User: The target is a cadherin domain of human protocadherin alpha-1: DQAVYRVHLLETTANGTLVTTLNASDADEGVNGEVVFSFDSGISRDIQEKFKVDSSSGEIRLIDKLDYEETKSYEIQVKAVDKGSPPMSNHCKVLVKVLDVNDNAPEL

The starting design is a 75-residue minibinder: SNFMRELVPAFGRQLRAATSIRRKIRIYRRMIGYIEEFIREVREEGLQASRAELNYAKRQLRYRKRELRRAEALA

Modelled complex:
């Protein structure tokens, strides 16, 4: 019933990489069709340090290095608030799974 | 998303750095596992991917399985 975006990222994913683009809700263009995207209130500092949401485009990008040993997944809660009167908001989640690329076995 | 376009070069670097066939086999198996899980999750769990990325993943899966079989024959 709520929008959930699932994505995989390798821990080696470069800064600036597009994670996903959030869709505006079912709202029309214009006053009700224009939305502002932001992280929900209470979003963790970890997420704010690692990800950025573009308020107008809804693009979520990685802005710091990932480390699989540090964090294996992120649940990023995002809202879109339209410019209606009254304003309407929609909430969604982005579930990021971080994958380990490195083989830690010693090479002989 | 560009998951597959990140995955292939990342594992390619590991394959080029590997000095033994046994290590290459482990790398291929991990890569194949990730590709199989990616395809399954796109089909069954709502993982985001374009049709083009899914098609690329399927081609990569076939290719890497062939490479694994070759490596196993050499081991």
């Amino acid at each position: 019933d709520q929008a959930v975006y699932r994505v995989h990222l390798l821990e080696t994913t470069a800064n600036g990489t597009l994670v996903t683009t959030l869709n505006a809700s079912d709202a029309d263009e214009g006053v009700n069709g224009e939305v502002v995207f932001s992280f929900d209130s209470g979003i963790s500092r970890d997420i704010q340090e690692k990800f950025k949401v573009d308020s107008s485009s809804g693009e979520i990008r990685l802005i710091d290095k990932l480390d699989y040993e540090e964090t294996k997944s992120y649940e990023i809660q995002v809202k879109a608030v339209d410019k209606g009167s009254p304003p309407m908001s929609n909430h969604c989640k982005v579930l990021v799974k971080v994958l380990d690329v490195n083989d830690n076995a010693p090479e002989l | 998303s560009n998951f597959m376009r990140e995955l292939v070069p990342a594992f390619g670097r590991q394959l080029r750095a590997a000095t033994s066939i046994r290590r290459k086999i482990r790398i291929y198996r991990r890569m194949i596992g990730y590709i199989e899980e990616f395809i399954r999750e796109v089909r069954e769990e709502g993982l985001q991917a374009s049709r083009a990325e899914l098609n690329y993943a399927k081609r990569q899966l076939r290719y890497r399985k062939r490479e694994l079989r070759r490596a196993e024959a050499l081991a």

Reply: Every structure and binding outcome discussed here is computed, not measured.

User: Binder Arg30, in helix 2, forms a salt bridge with target Asp100 and hydrogen-bonds to the backbone of Asp100 and Asn102. Does Arg30→Tyr outperform the starting design at binding?

Reply: No, it is predicted to underperform by a wide margin. The variant cannot be placed reliably on the target, so its contacts are unknown. Tyrosine probably cannot replace arginine's charge and flexible reach along this acidic loop.

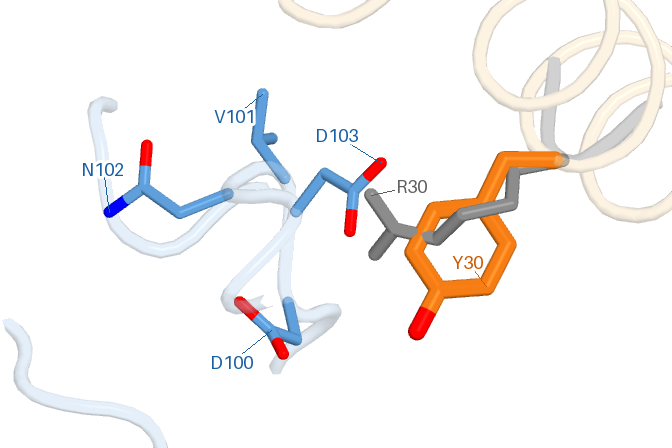
Arg30→Tyr overlaid on the earlier pose, with the old side chain gray, the new one orange, and target Asp100, Val101, Asn102 and Asp103 blue. Dashes in these pictures mark polar contacts in a single prediction; the description keeps to bonds found in a majority of the models.

User: Binder Arg23, in helix 2, makes salt bridges with target Asp103 and Glu107. Do you estimate that Arg23→Lys strengthens, weakens or preserves binding?

Reply: Preserves it, by this prediction. Lysine pairs with Asp103 and still touches Glu107, though without that salt bridge, while binder Arg22 gains a hydrogen bond to the backbone of target Leu108. Keeping the positive charge may be enough. The starting design remains the running best.

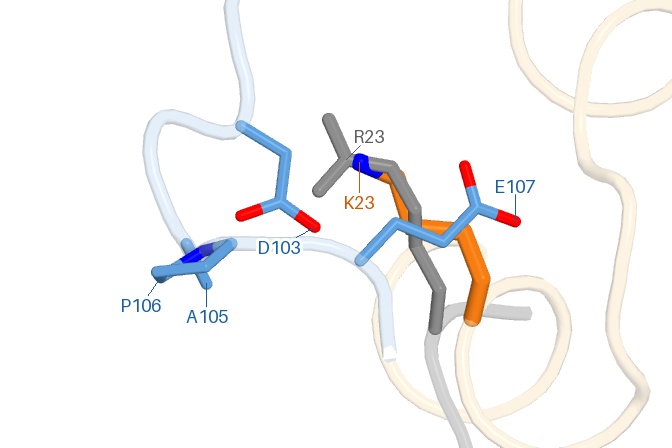
Arg23→Lys beside target Asp103, Ala105, Pro106 and Glu107.

User: Binder Pro9, in helix 1, has no consistent contact with the target. What verdict would you give Pro9→Ser?

Reply: Favourable; predicted binding goes up, and this becomes the running best. Serine makes no lasting contact either. Binder Phe3 now meets target Leu9, binder Tyr34 shifts its packing from target Asp100 to Val101, and binder Arg30 loses its bond to the Asp100 backbone. Removing proline may let the helix form more regularly and settle differently.

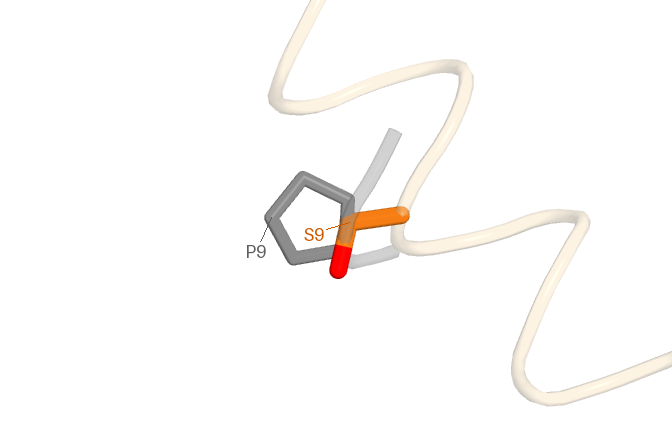
Pro9→Ser, with no target residue near enough to show.

User: Binder Gln14, in helix 1, hydrogen-bonds to the backbone of target Val101. Does Gln14→Val make a better or a worse binder?

Reply: Neither; predicted binding stays comparable, and the edit is not kept. Valine only grazes Val101. Binder Leu7 and Ala10 gain packing against target Leu10 and Val101 respectively, which may offset the lost bond and a loosening at binder Tyr34 and Gln48.

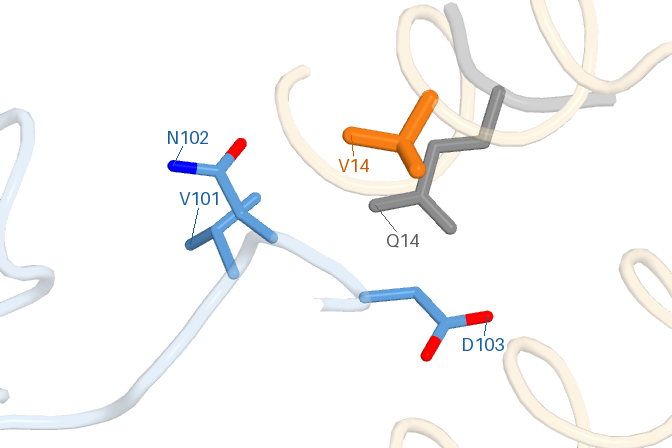
Gln14→Val near target Val101, Asn102 and Asp103.

User: In the running best, binder Arg30 hydrogen-bonds to the backbone of target Asn102. Does the Arg30→Ile variant outperform that design?

Reply: No, it underperforms in the prediction. Isoleucine finds no stable partner, and binder Arg23 loses its salt bridge to target Asp103. As with tyrosine, the result suggests that this site favours a long, positive hydrogen-bond donor.

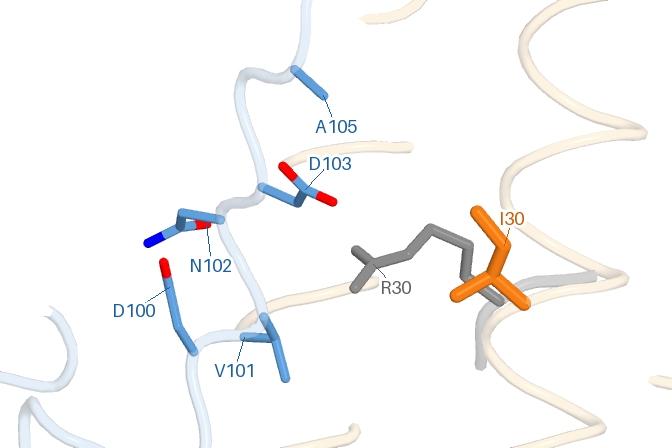
Arg30→Ile facing target Asp100, Val101, Asn102 and Asp103.

User: Binder Glu41, in helix 2, hydrogen-bonds to target His8 and forms a salt bridge with Lys97. What is your estimate for Glu41→Phe?

Reply: It weakens binding, by this prediction. The ring rests against His8, but both polar interactions disappear. Packing alone seems a poor substitute at these polar strand residues.

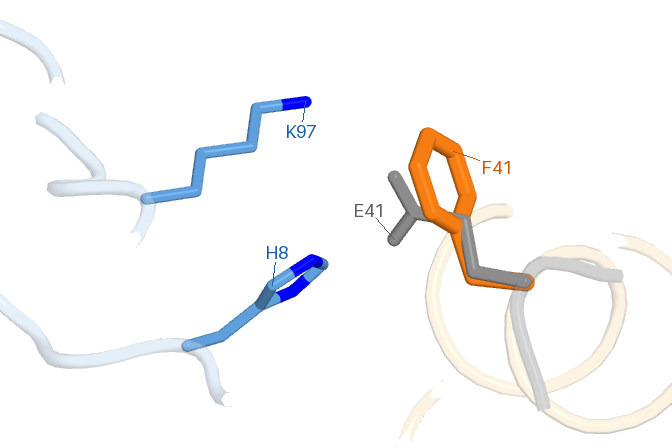
Glu41→Phe beside target His8 and Lys97.

User: Binder Ala10, in helix 1, lightly brushes target Leu10 and Val101. What is the verdict on Ala10→Trp?

Reply: Unfavourable; modelled binding goes down. Tryptophan lies against target Val101 and Asn102, but binder Gln14 and Arg30 lose their hydrogen bonds to the backbone there. The bulky ring probably crowds its neighbours away from the loop.

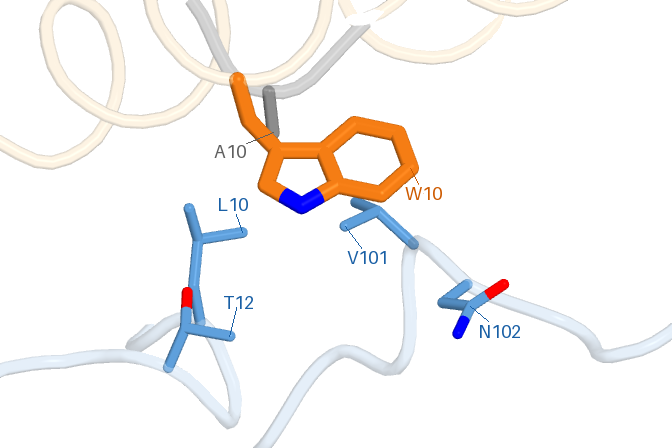
Ala10→Trp with target Leu10, Thr12, Val101 and Asn102.

User: Binder Tyr34, in helix 2, sits against target Leu99 and Val101 and hydrogen-bonds to the Asp100 backbone. Is the binder better or worse with Tyr34→Phe?

Reply: A better binder is predicted, and the edit joins Ser9 in the running best. Phenylalanine keeps the contacts with Leu99 and Val101 while giving up the hydrogen bond. Beside these nonpolar residues, stripping water from the hydroxyl may cost more than its bond repays.

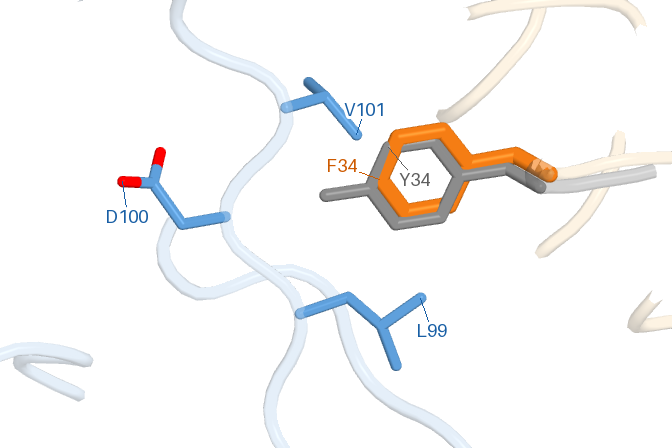
Tyr34→Phe beside target Leu99, Asp100 and Val101.

User: Binder Gly46, in the loop after helix 2, just skims target Arg6. Does Gly46→Tyr outperform the running best?

Reply: No, it is predicted to underperform badly. Tyrosine leans on Arg6, but the backbone of binder Glu45 loses its hydrogen bond to that residue, and binder Gln48 lets go of target Val7 and Thr20. Glycine likely permits a loop shape that tyrosine disrupts.

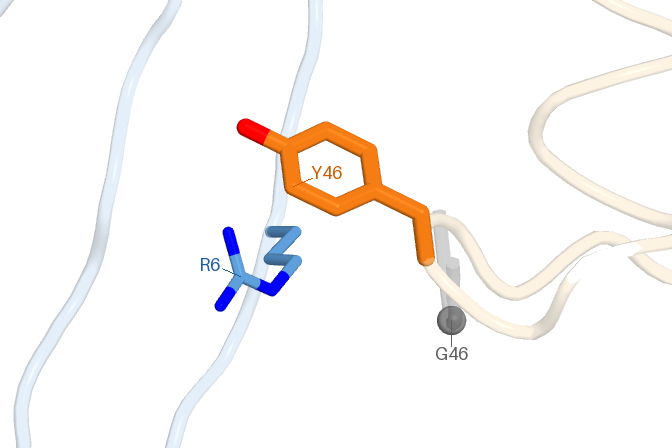
Gly46→Tyr next to target Arg6.

User: Back at binder Glu41, the partner of target His8 and Lys97, would Glu41→Asp strengthen, weaken or preserve binding?

Reply: Weaken it, by the computed estimate. Aspartate touches and hydrogen-bonds to His8 but loses the salt bridge to Lys97, which binder Glu37 takes up. Binder Gln48 also slips off target Val7. The charge is unchanged, so glutamate's extra length appears to matter.

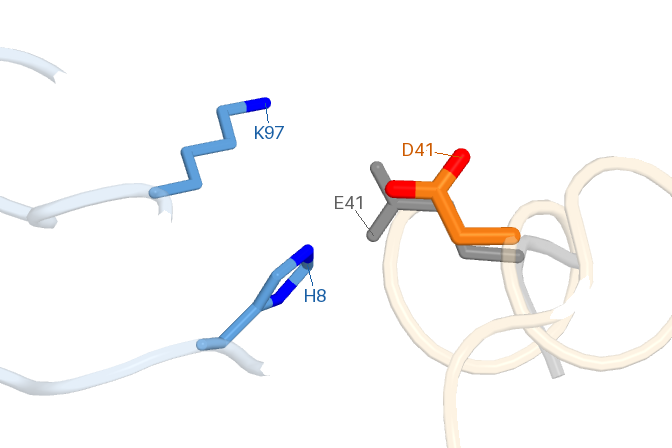
Glu41→Asp with target His8 and Lys97.

User: Binder loop residue Gln48 pairs backbone to backbone with target Arg6, touches Val7 and hydrogen-bonds to Thr20. What verdict does Gln48→Phe get?

Reply: Unfavourable; expected binding drops. Only the backbone pairing survives. Phenylalanine has no side-chain group to bond with Thr20 and also loses Val7, suggesting that a slender polar side chain fits better.

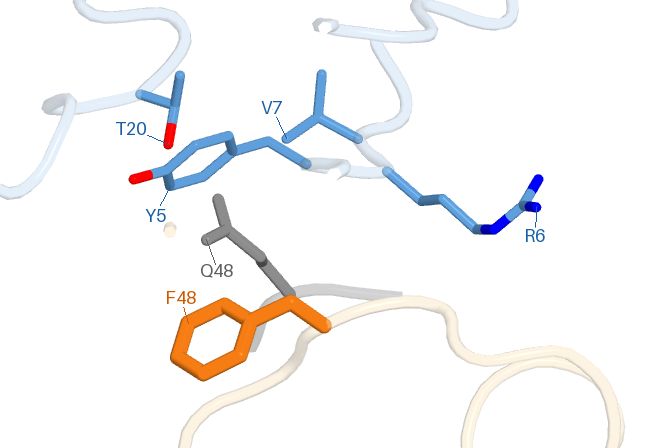
Gln48→Phe among target Tyr5, Arg6, Val7 and Thr20.

User: Binder Gln14 still bonds to the backbone of target Val101. Does Gln14→Ala give a better or a worse binder?

Reply: A much worse binder, according to the prediction. Alanine has no lasting target contact, although binder Arg30 regains a bond to the target Asp100 backbone. Since valine is tolerated, the lost hydrogen bond is unlikely to be the whole explanation. Side-chain bulk may count too, though the valine variant also differs in carrying Tyr34.

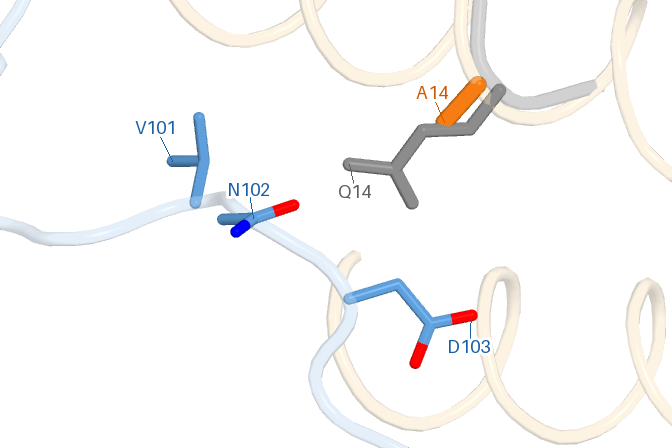
Gln14→Ala near target Val101, Asn102 and Asp103.

User: Binder loop residue Leu47 lies across target Arg6, Val7 and His8. Does Leu47→Phe outperform the running best?

Reply: Yes, it is predicted to outperform, and the edit is carried forward. Phenylalanine keeps those contacts and reaches target Lys97, while binder Phe38 and Glu41 gain packing against His8. The broad, flat ring probably covers the neighbouring strands more fully.

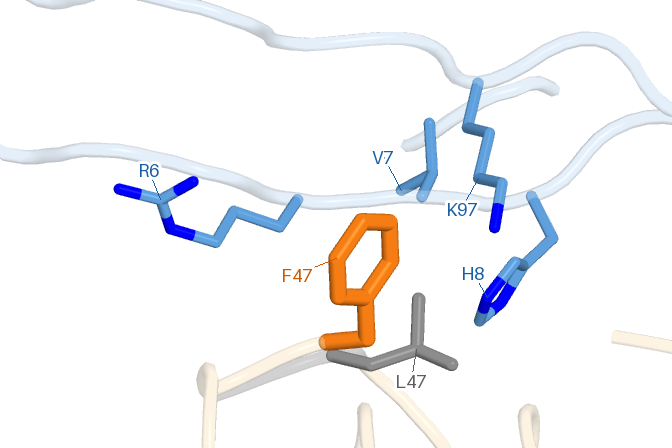
Leu47→Phe with target Arg6, Val7, His8 and Lys97.

User: Binder Leu7, in helix 1, nestles against target Leu10 and Val101. What is your estimate for Leu7→Tyr?

Reply: It greatly weakens binding, by this prediction. Tyrosine touches the same residues, but binder Phe3 loses target Leu9, binder Arg26 loses its salt bridge to target Asp103, and binder Arg30 loses its bond to the Val101 backbone. The larger side chain may wedge the surfaces apart.

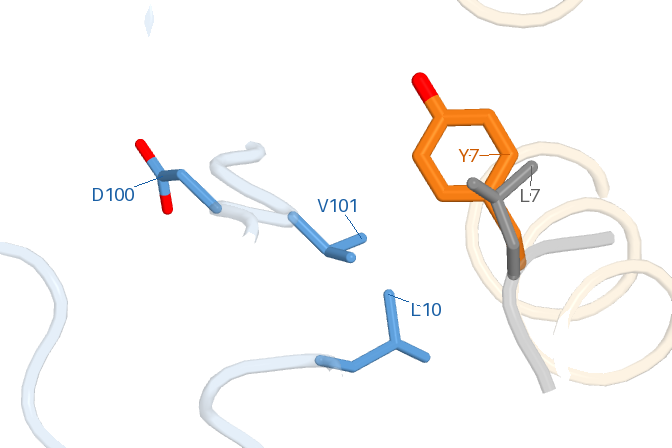
Leu7→Tyr beside target Leu10, Asp100 and Val101.

User: Binder Arg26, in helix 2, has that salt bridge to target Asp103. What is your verdict on Arg26→Ile?

Reply: Neutral; predicted binding is flat, so Arg26 stays. Isoleucine makes no regular contact with the target. This salt bridge seems dispensable, perhaps because water competes for its charges.

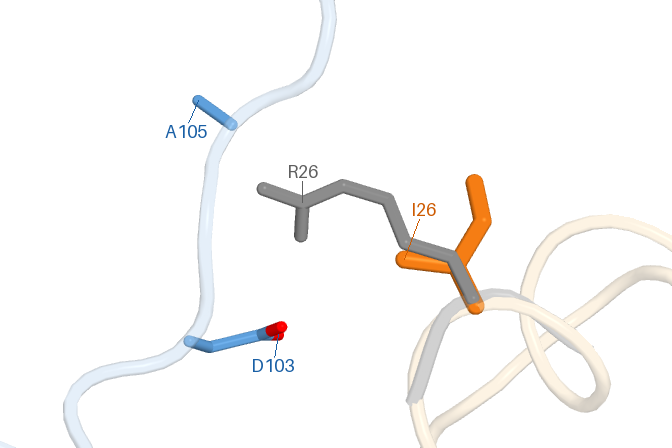
Arg26→Ile near target Asp103 and Ala105.

User: Binder Glu41 now adds packing to its polar bonds with target His8 and Lys97. Does Glu41→Lys make the binder better or worse?

Reply: Worse, as modelled. Lysine still touches both residues, but loses the polar bonds and puts a positive charge near Lys97. Repulsion probably adds to the cost of losing the salt bridge, a loss shared with phenylalanine and aspartate here.

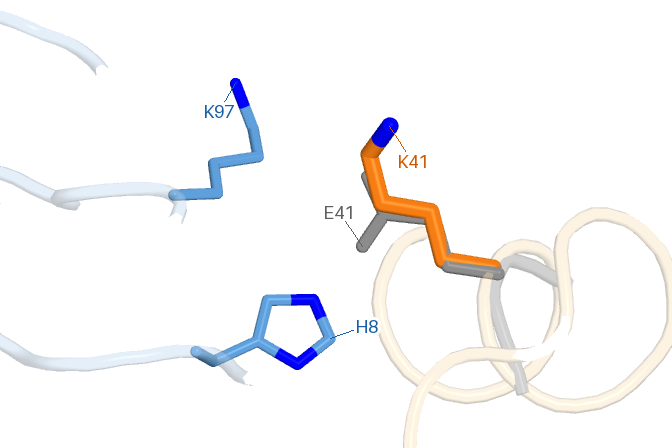
Glu41→Lys alongside target His8 and Lys97.

User: Binder Ala18, in the loop after helix 1, has no persistent target contact. Does Ala18→Asp outperform the running best?

Reply: No, they are predicted to perform alike, and Ala18 stays. Aspartate does not engage the target either, so its charge probably faces solvent.

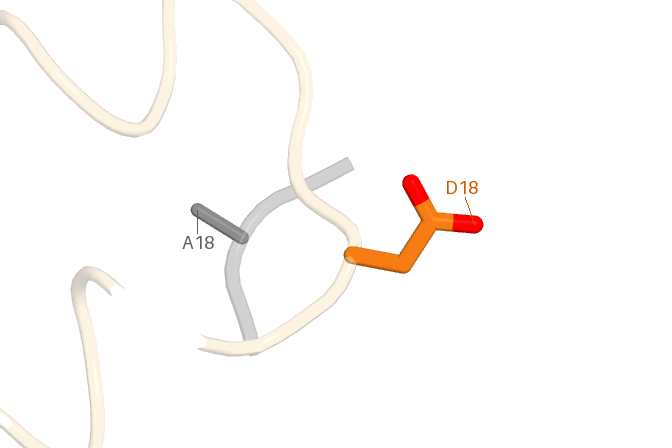
Ala18→Asp with the earlier binder overlaid on the new pose and no target residue close enough to draw.

User: Binder Phe34 rests on target Leu99 and Val101. Would Phe34→Leu strengthen, weaken or preserve binding?

Reply: Preserve it, by the computed estimate, so Phe34 stays. Leucine only brushes target Leu99 and Asp100. However, binder Ala10 now meets Val101, and binder Arg30 trades its Val101 backbone bond for a backbone bond and salt bridge with Asp100. These shifts may compensate for the reduced packing.

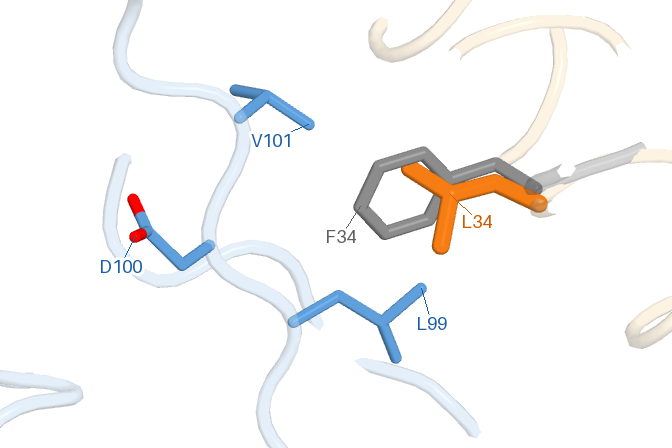
Phe34→Leu beside target Leu99, Asp100 and Val101.

User: Which design is best overall?

Reply: The one combining Pro9→Ser, Tyr34→Phe and Leu47→Phe: SNFMRELVSAFGRQLRAATSIRRKIRIYRRMIGFIEEFIREVREEGFQASRAELNYAKRQLRYRKRELRRAEALA

It is predicted to bind far better than the starting design, and its interface is modelled with confidence.

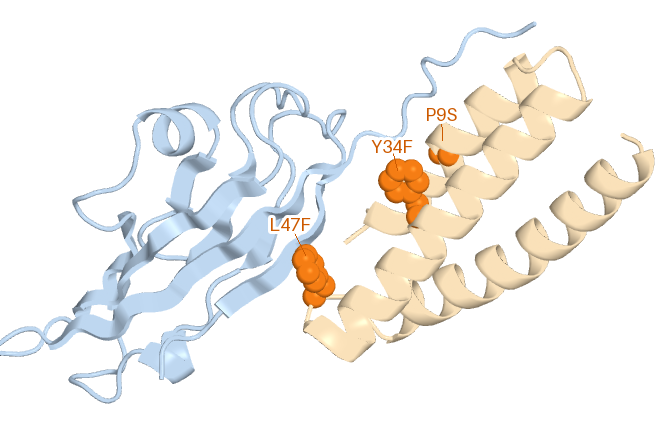
The final complex, with the target pale blue, the binder pale orange, and binder side chains Ser9, Phe34 and Phe47 as orange spheres.

User: What does this target want from a binder?

Reply: The predictions favour a nonpolar centre, with binder Phe3, Leu7, Phe11 and Phe34 covering target Leu10, Leu99 and Val101. Position 34 prefers phenylalanine to tyrosine and tolerates leucine. At target His8 and Lys97, they favour an aromatic ring at binder position 47 and both the charge and reach of Glu41. Nearby, binder Gly46 appears to shape the loop so that Glu45 and Gln48 can bond to target Arg6, and Gln48 to Thr20.

Along the target loop from Asp100 to Asp103, the predictions favour binder Arg30, with glutamine or valine at position 14. The salt bridge from binder Arg26 looks optional.

In the binder, they argue against proline at 9, large rings at 7, 10, 46 or 48, alanine at 14, and replacing Arg30 or Glu41. Extra bulk is favoured where it extends the interface while leaving neighbouring contacts intact.